The target was Csm2 from Cruoricaptor ignavus, a small subunit of a type III CRISPR interference complex. Its binding site was a largely helical surface with adjoining loops, where tyrosines lay among charged and polar side chains.

Target sequence: MPTMTEMANDVKTKYFSQTFDNLLKLGDSEKAKDMDIDKTFKDIEGFIEYTYATNNPNRKQESITTHQLRNVFSKIVGVKEVSELKMIRPNLAYISARQSNKKAKEFMSFVDLLIQNVNSKEQLESFKKTMEAFVAYHKFHK

The starting binder was a 113-residue nanobody: EVQLVESGGGVVQPGGSLRLSCVASRITFRRFIMAWYRQTPGNQRDWLATITFRGSTNYADSVKGRFTVSRDNAKNTVYLQMNSLRPEDTALYYCRDLSYDYWGQGTLVTVSS

Modelled complex:
């Protein structure tokens, strides 16, 4: 069974091979003007589309639900300091361990990887913008 | 269940090109994400490329710049354009539905003089 780290790196490789670092730069106007923003959002949309619930009733439990996504986002939206964000990681690991849903485990693992890479206030704000984009594209594709 | 059928494999000289196709049938899910893999005897299947439903593409370093993945959603088909082929590209090539983990049967590519 793959670890959280293995699942997160698999997502990074398959969906964000050129754009992973951009996910933590979206809120930094100086760094954002040097990135391919369109590809970054296209990669976000593609990953969220992967996590989207299918209309196959026998495989419904293999996708992330709106409630799961909203629950994760609600823990993040009010965070003001990098240290507060890092303190969420045990809760994400607990939530991930309880999932029988492969896509939910992969999503939680990838969010944890992003959090691990947040080390400045600018990256925190960029991470929040990335999480907002995750929510927006999930709603759009629903 | 989704059924995936690869085609377009064959024998080609080094430096040559081939275009592989992967046709999905028996689709109950309209939005699928496909990946290409390859396998040499005695080894694991290696990921090569991913294409999402709306066309986001990602590539392994070993093929970036030489291989291009594309899709035709009207035909439920994904393509792998392989250029500048090398003998080490000789392998059985598979498509995989990443959403539900279905595999095709594979198509053989041989690069030799």
């Amino acid at each position: 069974m793959p670890t959280m780290t293995e699942m997160a790196n698999d997502v990074k490789t398959k969906y964000f091979s050129q754009t992973f670092d951009n996910l933590l730069k979206l809120g930094d106007s100086e760094k954002a003007k040097d990135m391919d923003i369109d590809k970054t959002f296209k990669d976000i949309e593609g990953f969220i589309e992967y996590t989207y619930a299918t209309n196959n009733p026998n495989r419904k439990q293999e996708s992330i639900t709106t409630h799961q996504l909203r629950n994760v986002f609600s823990k993040i939206v009010g965070v003001k300091e990098v240290s507060e964000l890092k303190m969420i990681r045990p809760n994400l690991a607990y939530i991930s361990a309880r999932q029988s849903n492969k896509k939910a485990k992969e999503f939680m693992s990838f969010v944890d990887l992003l959090i691990q890479n947040v080390n400045s206030k600018e990256q925190l704000e960029s991470f929040k913008k990335t999480m907002e984009a995750f929510v927006a594209y999930h709603k759009f594709h629903k | 269940e989704v059924q995936l059928v690869e085609s377009g494999g064959g024998v080609v000289q080094p430096g040559g090109s081939l275009r592989l196709s992967c046709v999905a049938s028996r689709i109950t899910f309209r939005r699928f994400i496909m990946a290409w893999y390859r396998q040499t005897p005695g080894n694991q299947r290696d990921w090569l490329a991913t294409i999402t439903f709306r066309g986001s593409t990602n590539y392994a370093d070993s093929v970036k710049g030489r291989f291009t993945v594309s899709r035709d959603n009207a035909k439920n088909t994904v393509y792998l354009q392989m250029n500048s082929l090398r003998p080490e590209d000789t392998a059985l090539y598979y498509c995989r539905d990443l959403s539900y983990d279905y595999w095709g049967q594979g198509t053989l590519v041989t690069v030799s003089s």

Residues were numbered sequentially along each chain, not by an antibody scheme. All structures and binding effects were predicted by computer, and none was measured.

In the starting model, the binder's CDR2 met the target around Y15 and K39 to E49, framework residues Y37 and W47 touched target K14, and CDR3 reached target T54 and R59.

In trial 1, I33V/S99A made no appreciable change to predicted binding, and the starting design remained the running best. In CDR1, valine preserved isoleucine's packing against target Y15 and Y50. The CDR3 alanine settled against target Y50, which serine had only grazed, while binder Y102 lost its hydrogen bond to target R59.

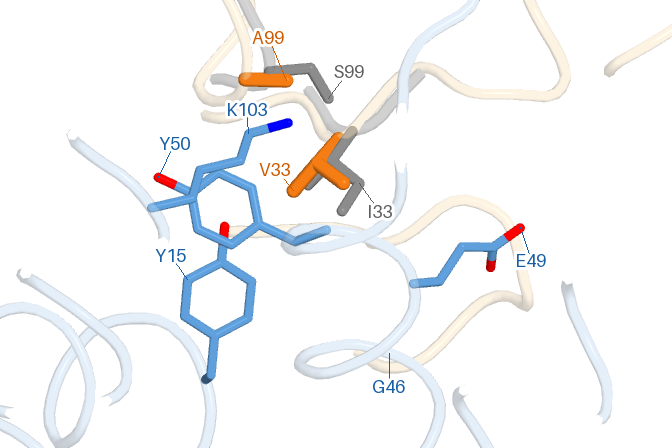
I33V/S99A near target Y15, Y50 and K103, with old side chains in gray, new ones in orange and target residues in blue. In every panel, a dashed line is a polar contact in that particular model; the text goes by what most predictions agree on, which may be fewer bonds.

S56G/Y100F, in trial 2, seemed to leave predicted affinity about where it was, and was not kept. Glycine in CDR2 gave up serine's hydrogen bond to target D43 and most of its contact with K42. In CDR3, phenylalanine retained the backbone hydrogen bond to target R59 and traded packing on T54 for N55 and N56. Neither hydroxyl appeared essential.

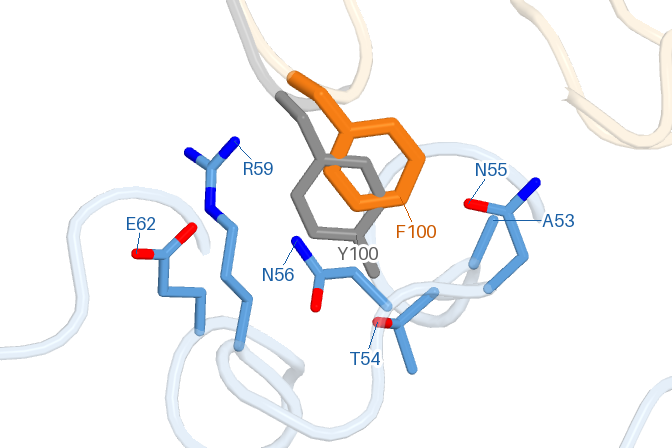
Y100F near target T54, N55, N56 and R59.

Trial 3, G55W/S56W, was flagged for a large predicted affinity loss. Both original CDR2 residues lay beside target K42, with the serine also bonded to D43. The variant could not be placed reliably, so crowding by the adjacent indole rings was only a plausible explanation.

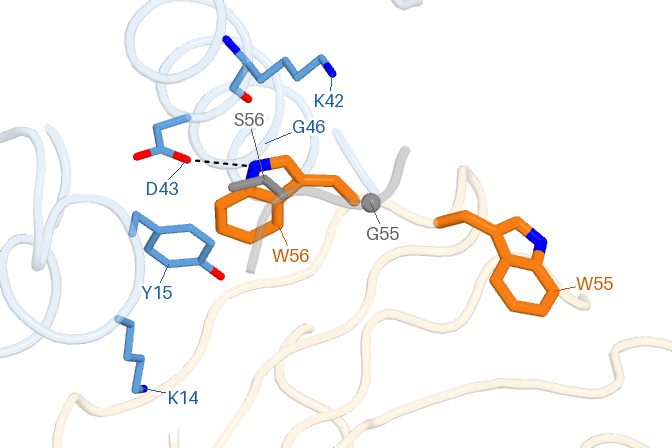
G55W/S56W near target Y15, K42 and D43.

In trial 4, T52S/Y102W was predicted to perform worse against the target than the running best. Without threonine's methyl group, CDR2 position 52 no longer packed against target Y15 and G46. The CDR3 tryptophan found no lasting contact where tyrosine had bonded to target R59, and binder Y100 exchanged its R59 bond for one to the target N55 backbone. Either mutation could have been responsible.

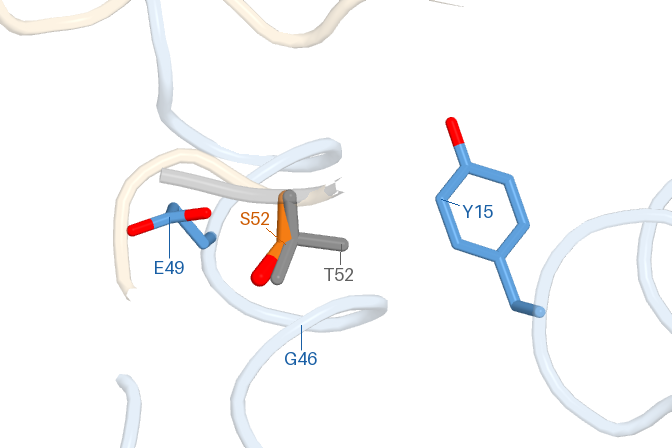
T52S near target Y15, G46 and E49.

For L98F/Y100H, trial 5, the computed verdict was a greatly impaired binder. In CDR3, the leucine had brushed target K14, Y15 and Y50, and the tyrosine had rested on T54 and R59. No dependable model of the complex emerged to explain the loss.

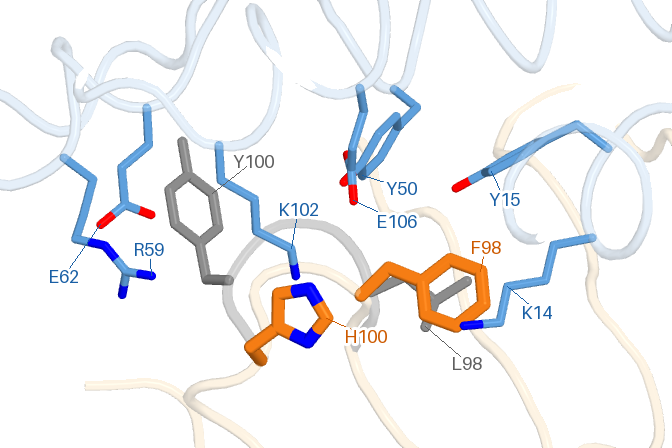
L98F/Y100H laid onto the earlier pose, near target K14, Y50 and R59.

Introduced into the running best in trial 6, S56T/L98I produced a large loss in predicted binding. The serine had bonded to target D43, and the leucine had lain near target Y15 and Y50. Both replacements branched next to the backbone, which may have strained the loops, but their contacts could not be established.

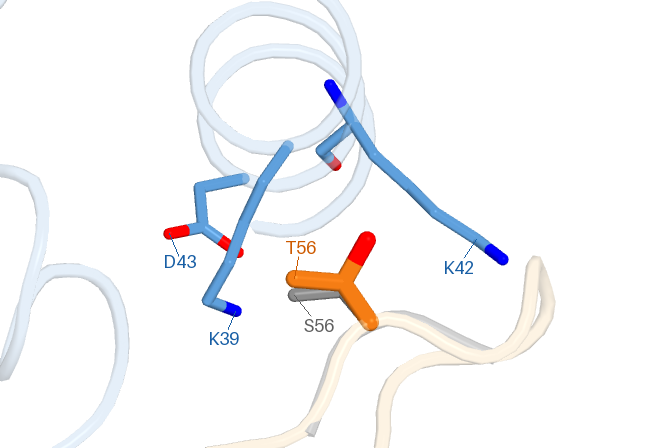
S56T laid onto the earlier pose, near target K39, K42 and D43.

With F53N/Y100H in trial 7, the predicted change in binding was a decrease. The CDR2 asparagine hydrogen-bonded to target E49, which phenylalanine had hardly reached, and histidine bonded to target N55. However, the tyrosine's contacts with target T54 and R59 disappeared, binder Y102 lost its R59 bond, and binder R54 came off target H141. The new bonds apparently did not compensate.

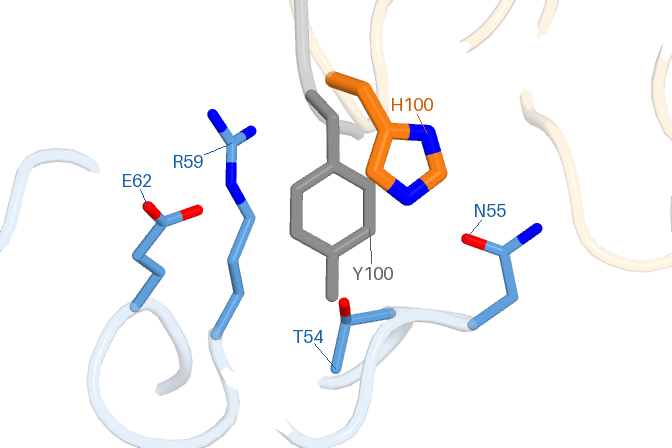
Y100H near target T54, N55 and R59.

G55D/Y100G, in trial 8, appeared to leave predicted affinity higher, and became the running best. The aspartate, like the glycine before it, only skimmed target K42, although its negative charge may have suited that lysine. Position 100 lost its ring packing but kept the backbone bond to target R59, while binder Y102 lost its own bond to that arginine. These contacts did not explain the gain.

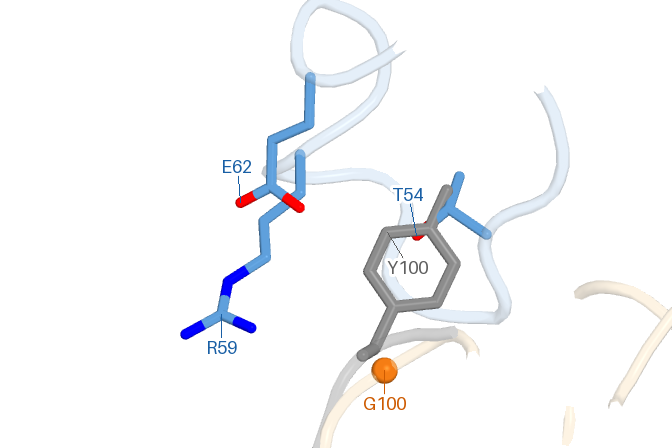
Y100G near target T54, R59 and E62.

Trial 9, R54E/S56N, registered as roughly neutral for predicted affinity and was not carried forward. Reversing the charge at CDR2 position 54 removed the salt bridge to target E45 and left no stable contact. Asparagine kept serine's bond to target D43 and added bonds to K39 and the K42 backbone. Binder N58 also bonded to target D43, while some nearby packing was lost, so gains and losses may have cancelled.

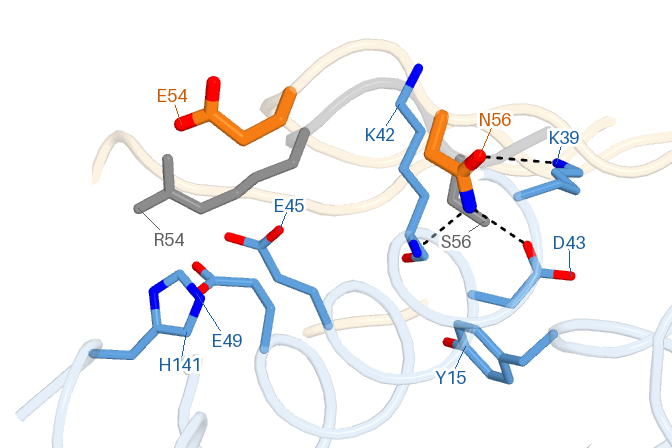
R54E/S56N near target K39, K42, D43 and E45.

The F29L/D101G variant of trial 10 fared far worse than the running best in predicted binding. Binder F29 in CDR1 had only light contact with target T54 and N55, as did binder D101 in CDR3 with target R59. The variant's placement was uncertain, and such slight contacts hinted that loop shape or charge mattered more.

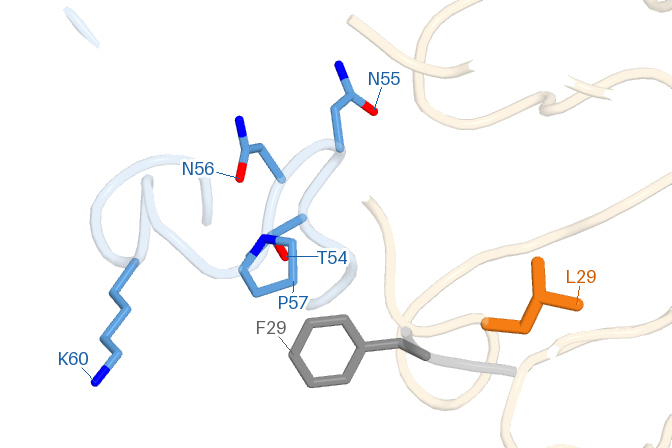
F29L near target T54, N55 and N56.

N58I/S99T, trial 11, was judged a much weaker binder by prediction. In CDR2, N58 had hydrogen-bonded to the backbones of target Y15 and S17 and to the S17 side chain, whereas binder S99 made only glancing contacts. No trustworthy pose was obtained, but an isoleucine side chain could not have supplied the amide's bonds.

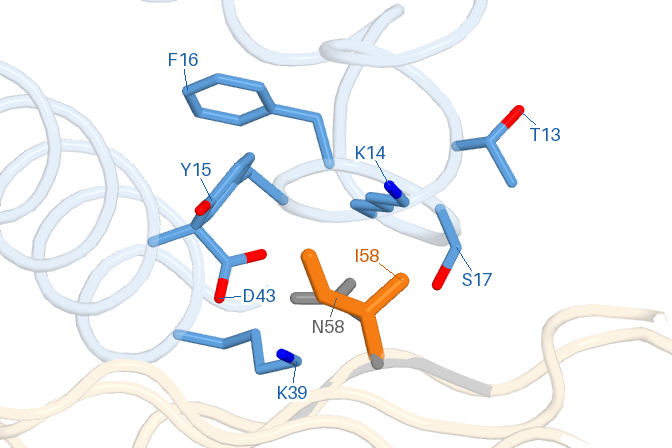
N58I laid onto the earlier pose, near target K14, Y15 and S17.

In trial 12, N58I/G100T brought a large loss in predicted binding. The glycine had bonded through its backbone to target R59, and the variant's contacts were again unresolved. The shared N58I mutation pointed to the missing amide as a likely cause, though it was never tested alone.

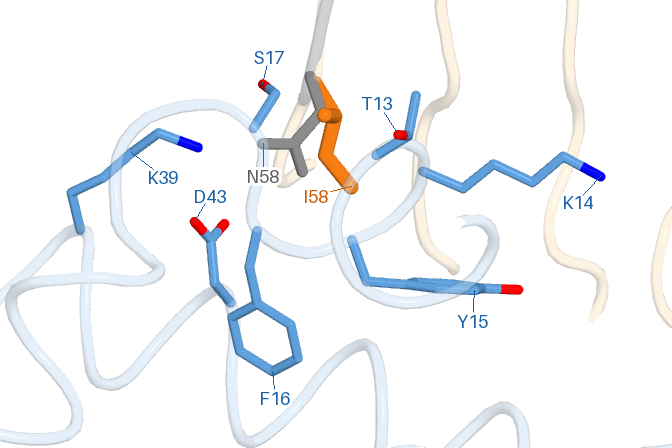
N58I laid onto the earlier pose, near target Y15, S17 and D43.

For S56D/G100D in trial 13, predicted binding increased, making this the running best. Binder D56 replaced serine's hydrogen bond to target D43 with a salt bridge to target K39, despite lying near the like-charged D43. Binder D100 kept the backbone bond to target R59 and added hydrogen bonds to T54 and the N55 backbone. Binder N58 and S99 also gained bonds to target D43 and K103, respectively, while binder T52 left target Y15. The richer polar network probably helped.

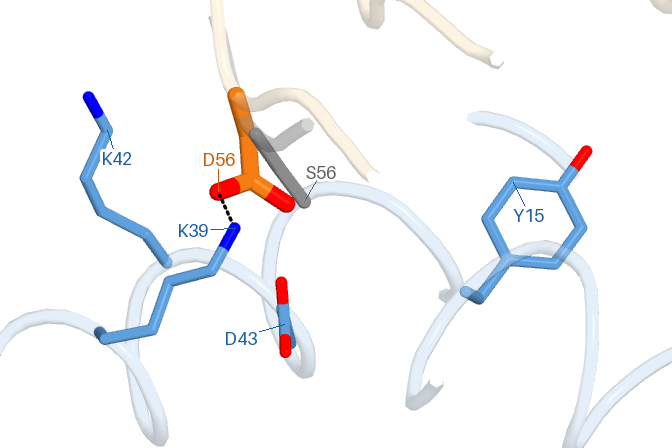
S56D near target K39, K42 and D43.

R54V/D101T, in trial 14, seemed to leave predicted affinity far lower. The arginine had formed a salt bridge with target E45 and a hydrogen bond with H141, and the aspartate had just reached target K102. Both charges were removed and no reliable pose remained. Since R54E had been tolerated alongside S56N, losing arginine was not clearly the cause.

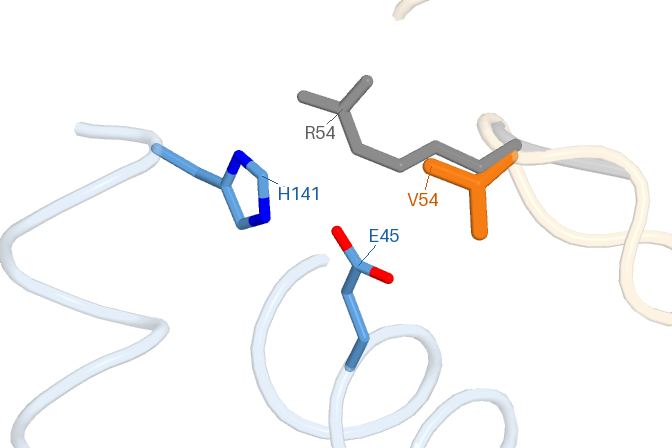
R54V laid onto the earlier pose, near target E45 and H141.

Trial 15, S99G/Y102L, was flagged for a predicted affinity gain and became the running best. Glycine preserved serine's backbone bond to target K103, and leucine made no persistent contact where tyrosine had grazed target N56 and R59. Binder R54 gained packing against target E49 but lost its H141 bond, and binder D100 stopped packing against target R59. The contacts offered no clear explanation, though glycine may have let CDR3 settle more easily.

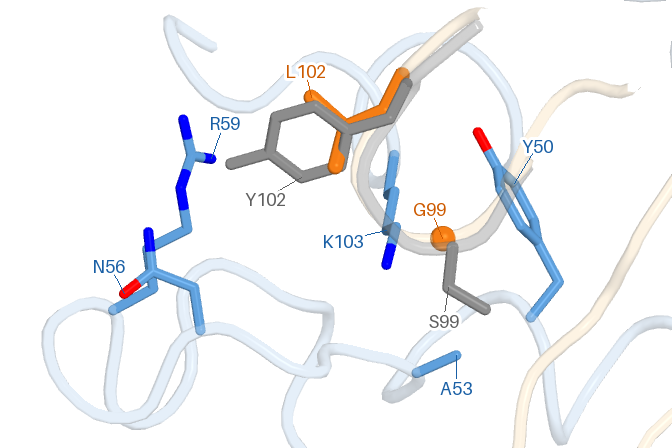
S99G/Y102L near target Y50, N56, R59 and K103.

In trial 16, G99H/D101L was predicted to bind far less well than the running best. The glycine had bonded to target K103, and the aspartate by then had a salt bridge to target K102. The variant could not be positioned with confidence, but leucine could not have kept that charge pair, and histidine may have been too bulky.

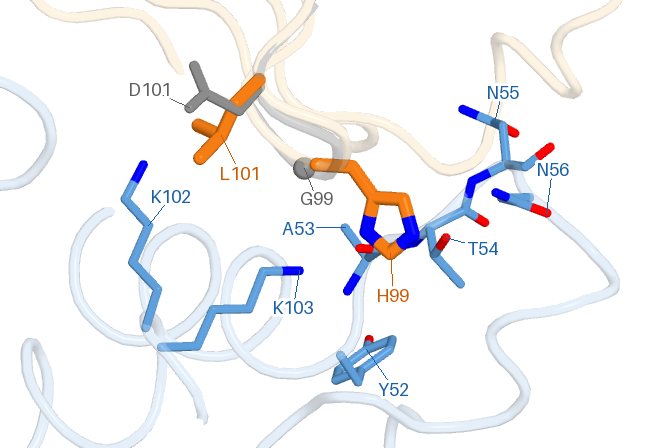
G99H/D101L laid onto the earlier pose, near target A53, K102 and K103.

The computed verdict on R96Y/G99L, trial 17, was a severely impaired binder. In CDR3, tyrosine removed a positive charge near target K14 and K102 but made little contact itself. Leucine packed against target Y50 and A53 at the expense of the backbone bond to K103. Binder F53 lost its bond to target E49, and binder D100 its packing on target T54. These losses may have outweighed new contacts, including those to target Y15 and H141.

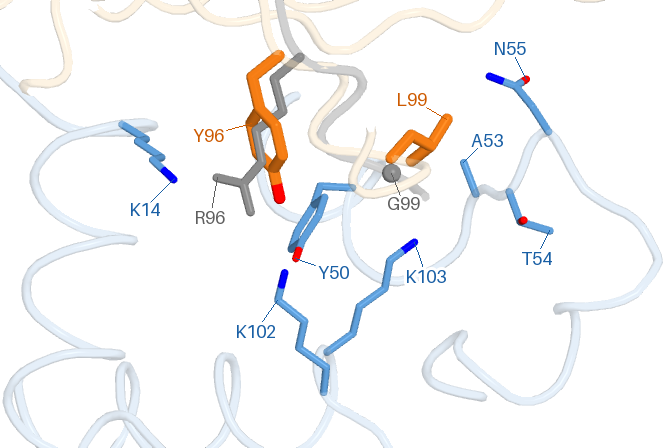
R96Y/G99L near target K14, Y50, A53, K102 and K103.

The best design overall came from trial 15. It carried G55D/S56D/S99G/Y100D/Y102L relative to the start, had a confidently modelled interface and was predicted to bind far better.

Final sequence: EVQLVESGGGVVQPGGSLRLSCVASRITFRRFIMAWYRQTPGNQRDWLATITFRDDTNYADSVKGRFTVSRDNAKNTVYLQMNSLRPEDTALYYCRDLGDDLWGQGTLVTVSS

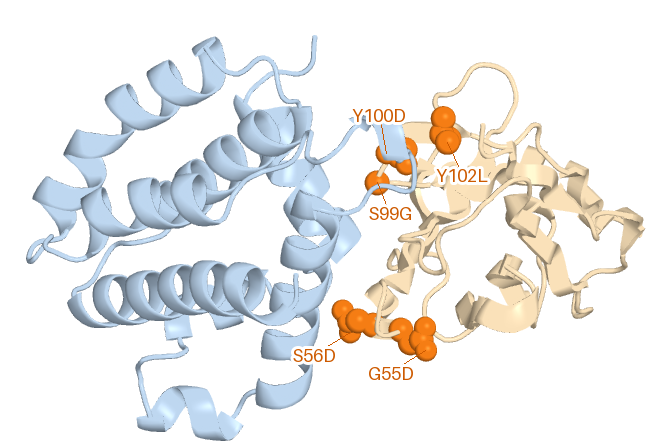
The whole final complex, with the target in pale blue, the binder in pale orange and side chains that differ from the start as orange spheres.

Because mutations came in pairs, preferences at single positions remained inferences. The predictions favored a binder that covered target K14 and Y50, using I33, Y37, W47 and L98, and surrounded this patch with polar contacts. In CDR2, they favored asparagine at 58 for bonds to target Y15 and S17, threonine at 52 against target G46, and aspartates at 55 and 56 near target K42 and K39. Arginine at 54 complemented target E45 and E49, though it was not indispensable. In CDR3, they favored a very small residue at 99 with its backbone bonded to target K103, aspartate at 100 for target T54 and N55, and aspartate at 101 for target K102. Binder positions 100 and 102 needed no aromatic ring. The predictions disfavored variants with paired tryptophans at 55 and 56, isoleucine at 58, histidine at 100, residues larger than serine at 99, or replacements of binder F29, L98 or D101.